The target was a DUF1934 domain-containing protein from Bacillaceae.

Target sequence: MKENRMPVDISIRTTIRDGKQREKHSMDASGEVLWRGGLMVLRFQEPREEEEARTTQTIQLRDGNLSVRRSGAIAMNQRFVEGIKTEGTYHSVYGPMAMETDTEKVNYEWNEEQGKGIITLVYVLTLQGSVTGTYNMKVTFEEVAQ

Starting minibinder sequence: ELTFEQLFAMIEAAADFGYLVLYKIARRVIRYAVKNGFSKEEIEELLELAEEYIEEFRRRRRRRRRQ

Modelled complex:
Amino acid sequence: MKENRMPVDISIRTTIRDGKQREKHSMDASGEVLWRGGLMVLRFQEPREEEEARTTQTIQLRDGNLSVRRSGAIAMNQRFVEGIKTEGTYHSVYGPMAMETDTEKVNYEWNEEQGKGIITLVYVLTLQGSVTGTYNMKVTFEEVAQ
Amino acid sequence: ELTFEQLFAMIEAAADFGYLVLYKIARRVIRYAVKNGFSKEEIEELLELAEEYIEEFRRRRRRRRRQ
Repeated sequence: MKENRMPVDISIRTTIRDGKQREKHSMDASGEVLWRGGLMVLRFQEPREEEEARTTQTIQLRDGNLSVRRSGAIAMNQRFVEGIKTEGTYHSVYGPMAMETDTEKVNYEWNEEQGKGIITLVYVLTLQGSVTGTYNMKVTFEEVAQ
Repeated sequence: ELTFEQLFAMIEAAADFGYLVLYKIARRVIRYAVKNGFSKEEIEELLELAEEYIEEFRRRRRRRRRQ
């Protein structure tokens, strides 16, 4: 396969748990996926109700490790490496904050027949020294019919 | 030690992650501000910010139930 780039519909479903409390989030977007060698890149704009707040999300997967970068109104970087606590930064207009990500699971599956990919992440996020919860995130992307 | 600006930023960032995160972080921010002698005006500003985001999340839930 040469450069393999295609438009996709993206669905992100996240469950956040803190003790017995839980919260669910969903996001749907349109974007593209690119495969080059052992690298997979998923890129999309986050839907925002306040339209001046454009944020582009870039998800990269290589060798079972995943990184997320958000750029625009929000600037953020986060790495996910199973069994390893990684450092990142969240930048808001009010200043930088340290992120720590303790990753339990990174999984990626691609179904060639359906043109569908699924990423599963399980991790604990600490923001500026405060544990925010355990996150179970599922990212689904699917080829747009042509 | 955390500044007022950093505490403010923590509440803003927590709201980006969700209602549960916002609630937890806002409580810790307020507790920190009280313990470390921030002014009544500063603490009130932090509370007002958190309450604004909490109300926005509650409005979003009401809209989703109707749809």

All structures and effects on binding are a prediction model's informed guesses, not measurements.

The first design, combining V21L, I25A and R28A, was compared with the starting binder, and its predicted binding was worse. Binder Val21 had rested against target Ile16 and Thr132, whereas leucine kept only Thr132. The alanines gave up contacts around target Ser130 and Thr132. Coverage of these strands thinned, though no single change could be blamed, and the starting binder remained the incumbent.

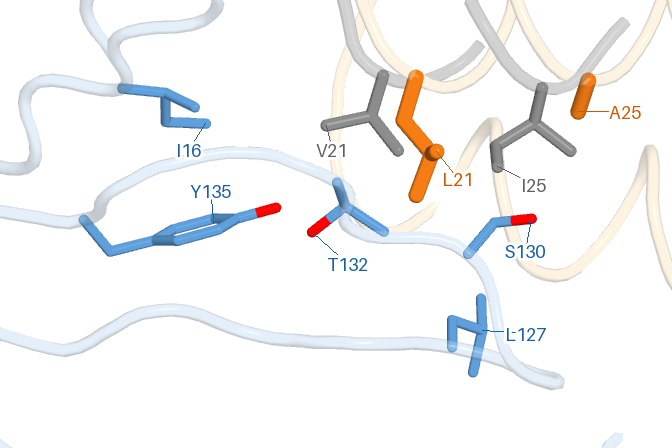
V21L and I25A, with old side chains in gray, new ones in orange, and target residues including Ile16, Ser130 and Thr132 in blue. In every panel, a dashed line is a polar contact in that particular model; a bond that most other predictions lack is treated as absent in the text.

When it came to A13F, modelled binding got worse. Ala13, in the binder's first helix, had sat against target Tyr90 and Met97. Phenylalanine traded Met97 for Met99 and Leu127, while binder Asp16 and Phe17 lost interactions with target Tyr90. The ring probably made room for itself at its neighbours' expense.

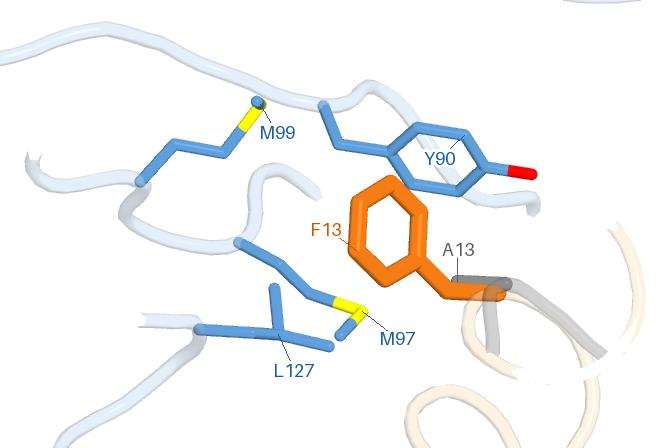
A13F with target Tyr90, Met97, Met99 and Leu127.

Put simply, K24E was predicted to make the binder stick far less tightly. Lys24, in its second helix, had formed a salt bridge with target Asp18 and a hydrogen bond to the backbone of target Val131. Glutamate would likely repel the aspartate, although the variant could not be placed reliably enough to show this.

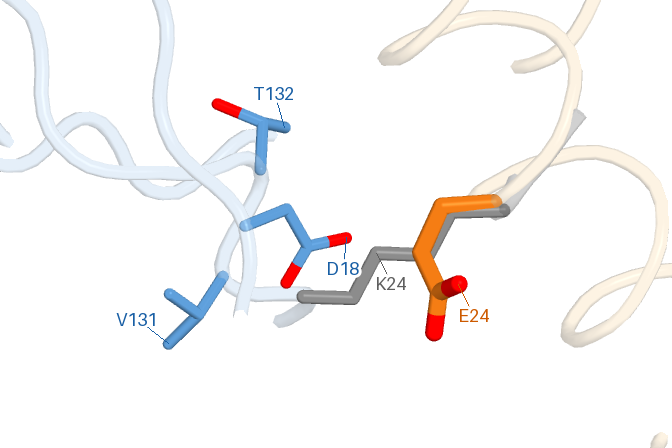
K24E with target Asp18, Val131 and Thr132.

The R63A design was weighed against the incumbent, and its computed binding was about equivalent. Neither arginine nor alanine made a lasting target contact from this spot in the binder's third helix. The change was not kept.

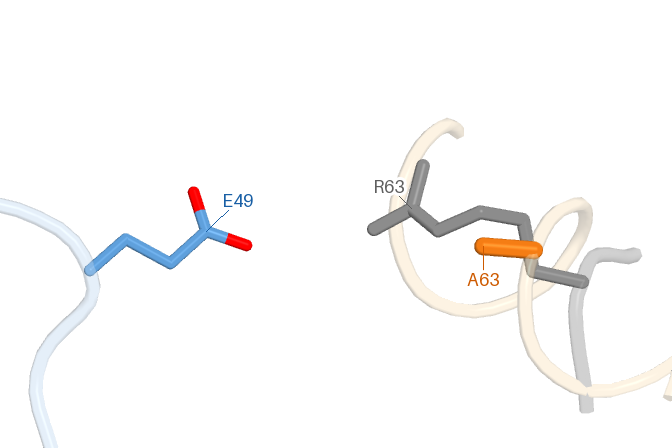
R63A with target Glu49.

With L2A, Y19D and L20V together, predicted binding weakened. Binder Tyr19 had made a backbone hydrogen bond to target Glu23, and aspartate instead put a negative charge beside that acid. Binder Leu20 had covered target Gln21, Arg22 and Glu23, but valine reached only the last. Binder position 2 also lost a faint touch on target Gln128. Repulsion and reduced packing were both plausible causes.

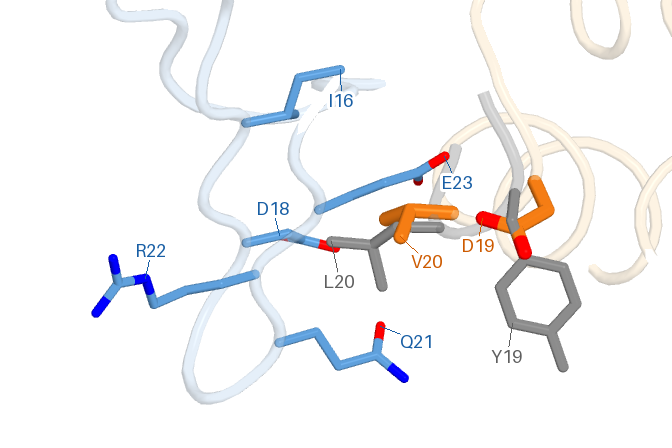
L20V and Y19D with target Gln21, Arg22 and Glu23.

G18Q loosened the binder's expected grip. Gly18, in the loop between its first two helices, had only grazed target Glu23 and His25. Glutamine lay against target Ile16 and His25 and hydrogen-bonded to the latter, so the contacts did not explain the loss. The turn may need a backbone shape that glycine adopts most easily.

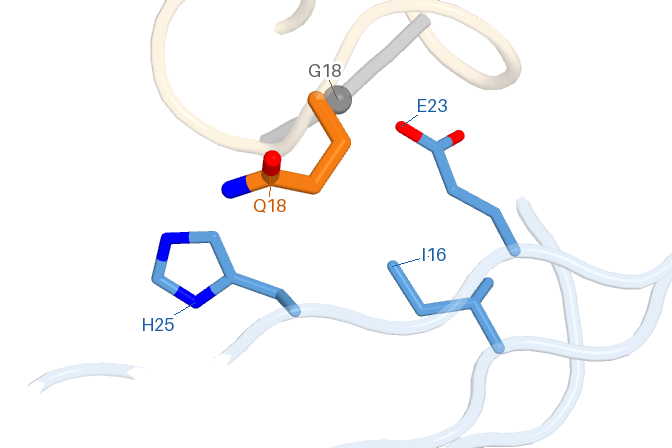
G18Q with target Ile16, Glu23 and His25.

A design carrying Q6E, L20V and I25L was set against the incumbent and predicted to bind worse. Binder position 6 lost its light contact with target Gln128, and position 20 exchanged target Arg22 for Asp18. Binder Leu25 settled against target Leu127, Ser130 and Thr132, where isoleucine had hardly reached. That extra packing did not rescue the combination, whose individual effects stayed unresolved.

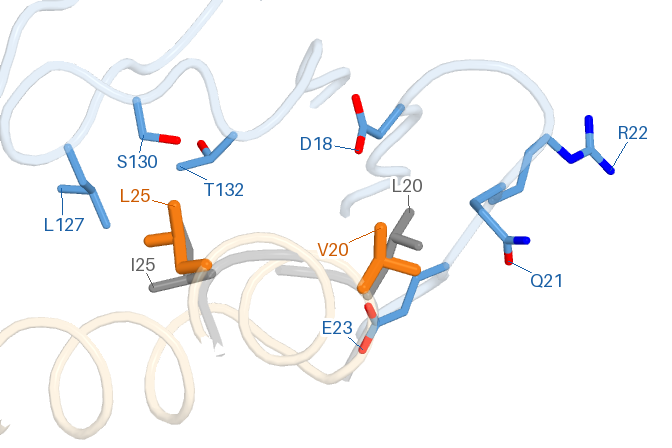
L20V and I25L with target Asp18, Arg22, Leu127 and Thr132.

As for L2Y, modelled binding stayed about where it was. Leucine and tyrosine alike merely brushed target Gln128 from the binder's N-terminal end, so the ring found no new surface. The incumbent stood.

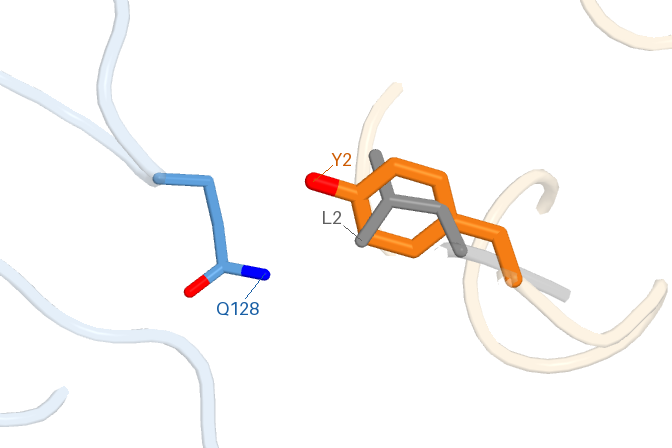
L2Y with target Gln128.

In short, A9E was predicted to make the binder hold less tightly. Binder Ala9 had nestled against target Tyr94 and Met97. Glutamate kept Met97, left Tyr94 and hydrogen-bonded to target Ser92. Its length or charge may have cost more in this partly nonpolar site than the bond returned.

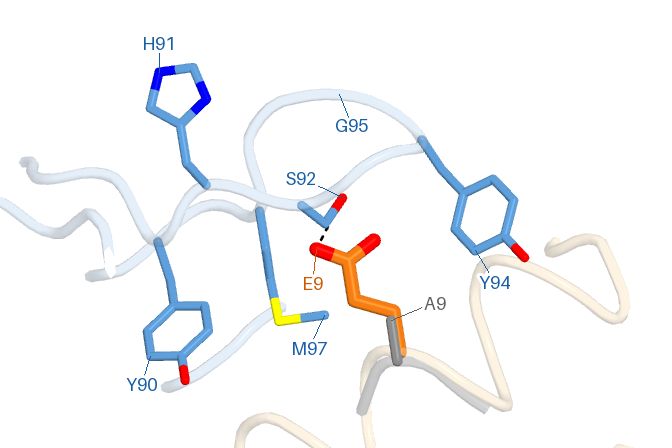
A9E with target Ser92, Tyr94 and Met97.

The design with E12T, A13G and I25R was assessed next, and its predicted binding was far worse than the incumbent's. Binder Glu12 had leaned on target Tyr94, binder Ala13 had met target Tyr90 and Met97, and binder Ile25 had skimmed target Ser130 and Thr132. No trustworthy bound arrangement emerged afterwards. Glycine and threonine may have destabilized the first helix, but the arginine could also have contributed.

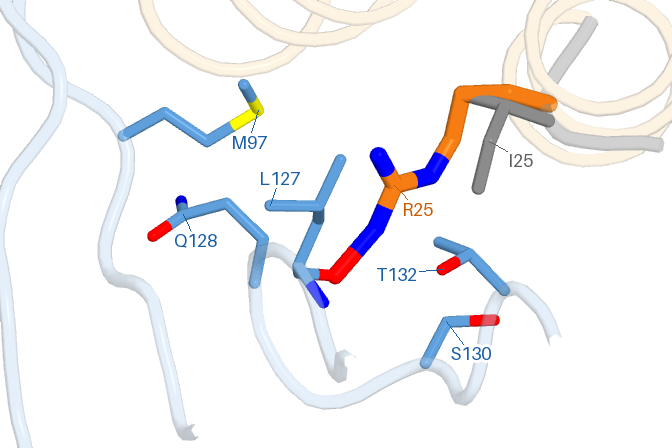
I25R with target Leu127, Ser130 and Thr132.

In the case of G18F, computed binding declined. Where the binder's glycine had made little contact, phenylalanine lay against target Ile16, His25 and Tyr135. A polar and an aromatic replacement had now both added contacts and fared worse, strengthening the inference that the loop's geometry favored glycine.

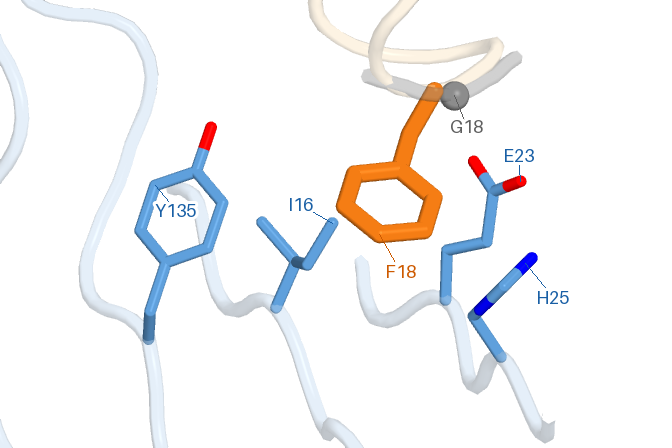
G18F with target Ile16, His25 and Tyr135.

L20M made the binder stick more tightly in the prediction. Methionine preserved leucine's contacts with target Gln21, Arg22 and Glu23, including the backbone hydrogen bond, and added Ile16, Arg17 and Asp18. Its longer, unbranched chain apparently spanned the two target strands better. This design became the incumbent.

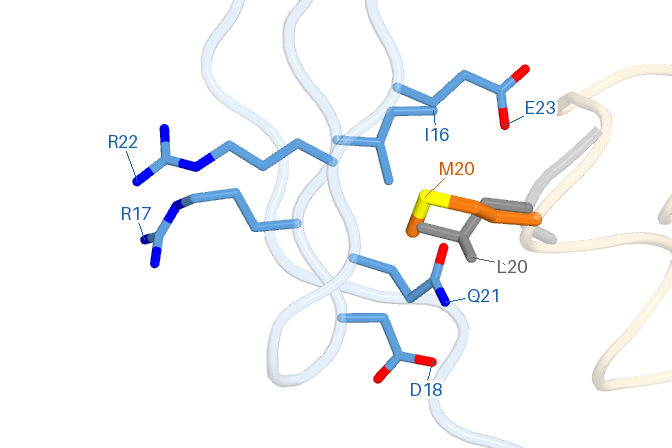
L20M with target Ile16, Arg17, Asp18, Gln21, Arg22 and Glu23.

The A9S design was compared with this new incumbent, and its modelled binding was better. Serine exchanged alanine's contact with target Tyr94 for packing against Met97 and a hydrogen bond to Ser92. Binder Glu12 also bonded to target Ser92 and binder Phe8 reached target Val93, although two interactions with target Tyr90 disappeared. Serine probably supplied the bond seen with A9E without the bulk or charge. It was carried forward alongside L20M.

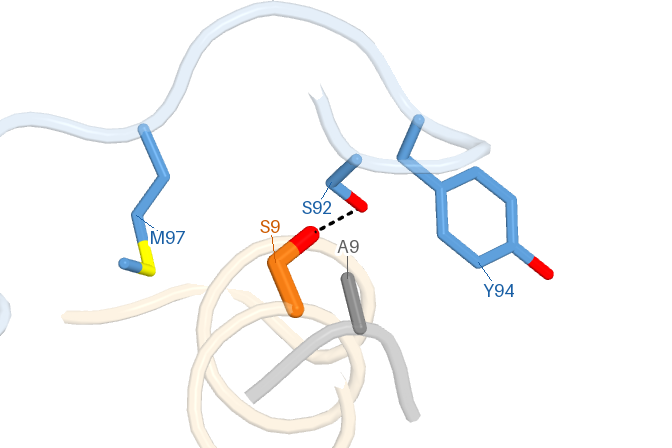
A9S with target Ser92, Tyr94 and Met97.

When it came to R28F, predicted binding was essentially unchanged. By now binder Arg28 only skirted target Ser130 and Val131, and phenylalanine scarcely met Ser130. The position seemed peripheral, and arginine stayed.

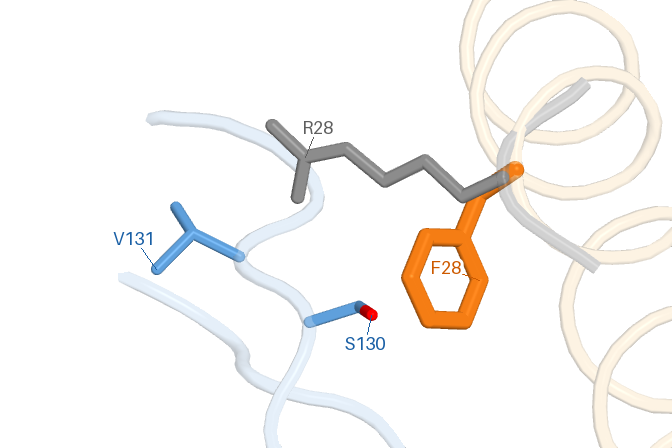
R28F with target Ser130 and Val131.

A13F, repeated on the incumbent carrying L20M and A9S, made the expected hold far weaker. The ring again traded target Met97 for Met99 and Leu127. The recently gained contacts of binder Phe8 with target Val93 and binder Glu12 with target Ser92 vanished, and binder Glu56 came near the like-charged target Glu49. The added bulk seemed to shift how the binder sat.

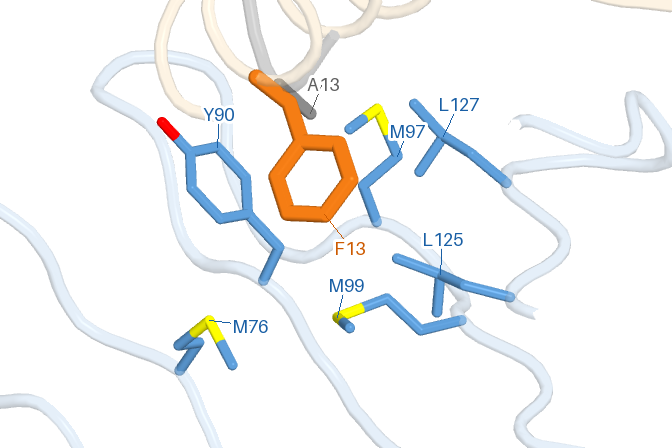
A13F with target Tyr90, Met97, Met99 and Leu127.

The E5G design was judged about equal to the incumbent in computed binding. Binder Glu5 had rested on target Tyr94, which glycine hardly reached. Binder Phe8 and Glu12 again lost target Val93 and Ser92, suggesting that those losses alone did not account for the large A13F penalty. The change was dropped.

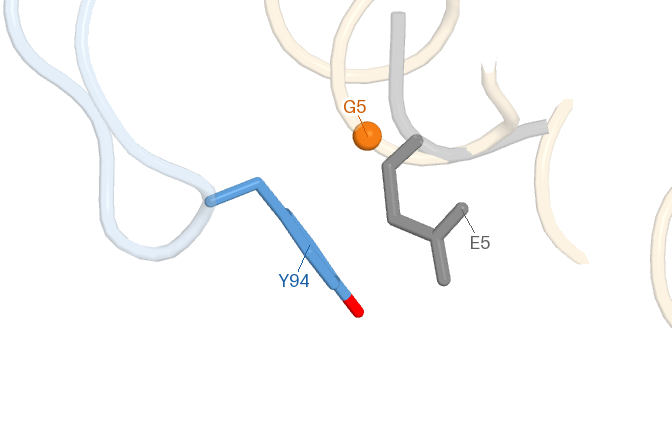
E5G with target Tyr94.

With D16E, F17Q and Y19E together, predicted binding improved. Binder Glu16 kept aspartate's salt bridge to target Arg70 and added one to Arg48, despite approaching target Glu46. Binder Gln17 gave up phenylalanine's contact with target Met99, retained Leu125 and His25, and hydrogen-bonded to Tyr135. Binder Glu19 preserved the backbone bond to target Glu23 while bringing a like charge close. The new polar bonds plausibly outweighed the repulsions, but no change was tested alone. All three entered the incumbent.

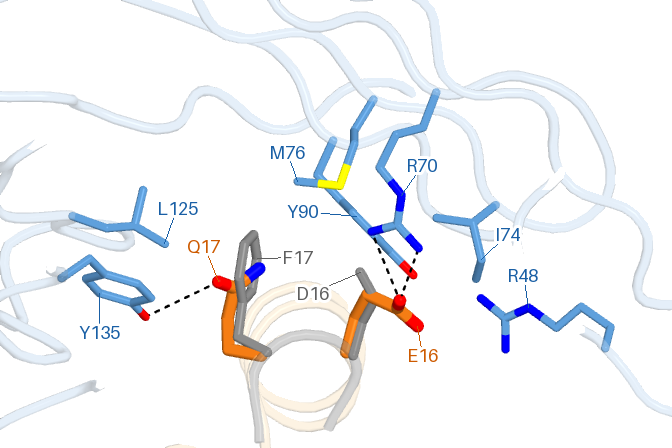
F17Q and D16E with target Arg48, Arg70, Leu125 and Tyr135.

A13F, applied to this updated incumbent, was predicted to make it stick less tightly. Alanine had contacted target Tyr90 and Leu127, and phenylalanine added Met76, Met99 and Leu125. However, binder Glu12 lost its packing with target Tyr90 and its bond to Ser92, and binder Phe8 left target Val93. More hydrophobic contact again appeared to unsettle the surrounding helix.

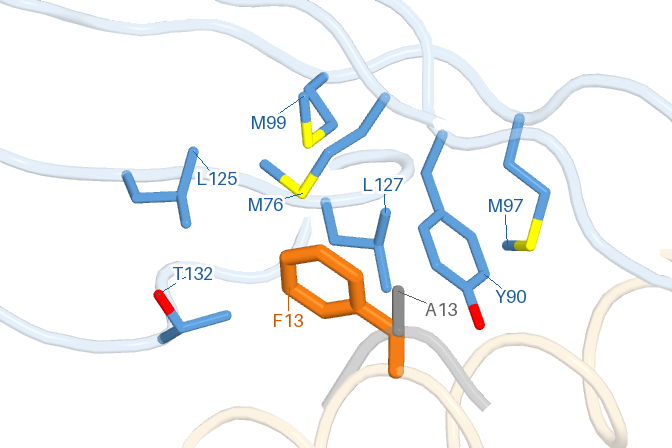
A13F with target Met76, Tyr90, Met99, Leu125 and Leu127.

The E12V design was weighed against the incumbent, and its modelled binding was worse. Binder Glu12 had lain against target Tyr90 and hydrogen-bonded to Ser92 and the backbone of Val93. Valine, short and nonpolar, only grazed Tyr90. New hydrogen bonds from binder Ser9 and Glu16 apparently did not compensate, and glutamate was retained.

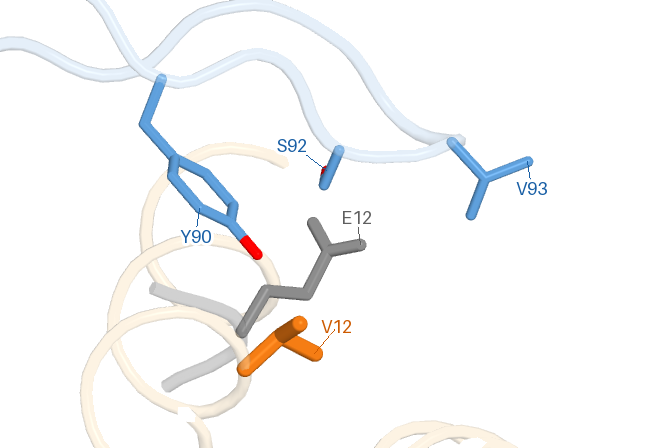
E12V with target Tyr90, Ser92 and Val93.

The best design overall carried A9S, D16E, F17Q, Y19E and L20M. It was predicted to bind far better than the starting binder, with a confidently modelled interface.

Final sequence: ELTFEQLFSMIEAAAEQGEMVLYKIARRVIRYAVKNGFSKEEIEELLELAEEYIEEFRRRRRRRRRQ

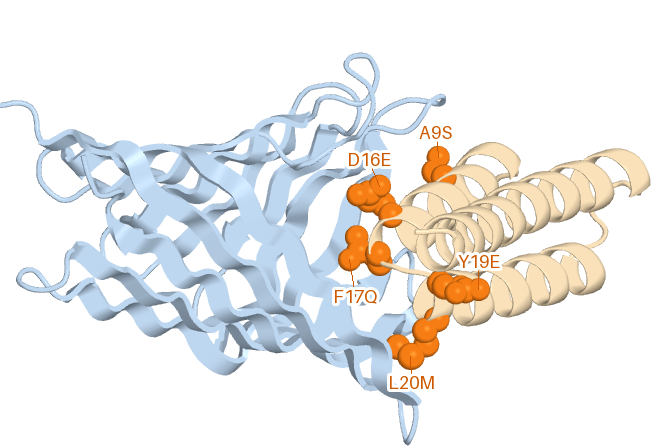
The final complex, with the target in pale blue, the binder in pale orange and side chains differing from the start as orange spheres.

Along the binder's first helix, the predictions favored a small hydrogen-bonding residue at position 9 and glutamate at 12, both facing target Ser92, with alanine at 13 against target Tyr90. Binder Phe8 covered target Val93 and Tyr94 but was never varied. Binder Glu16, Gln17 and Glu19 were favored as a set, offering an acid to target Arg48 and Arg70 and an amide to target Tyr135. In the second helix, the preferred residues were a long, flexible methionine at 20 across the target strands and lysine at 24 beside target Asp18. Binder Val21 and Ile25 supplied nonpolar contact with target Thr132, though they were varied only in combinations.

Single changes at binder positions 2, 5, 28 and 63 made little predicted difference. The predictions argued against an aromatic ring at 13, a larger residue in place of glycine at 18, glutamate at 9, valine at 12 and charge reversal at 24.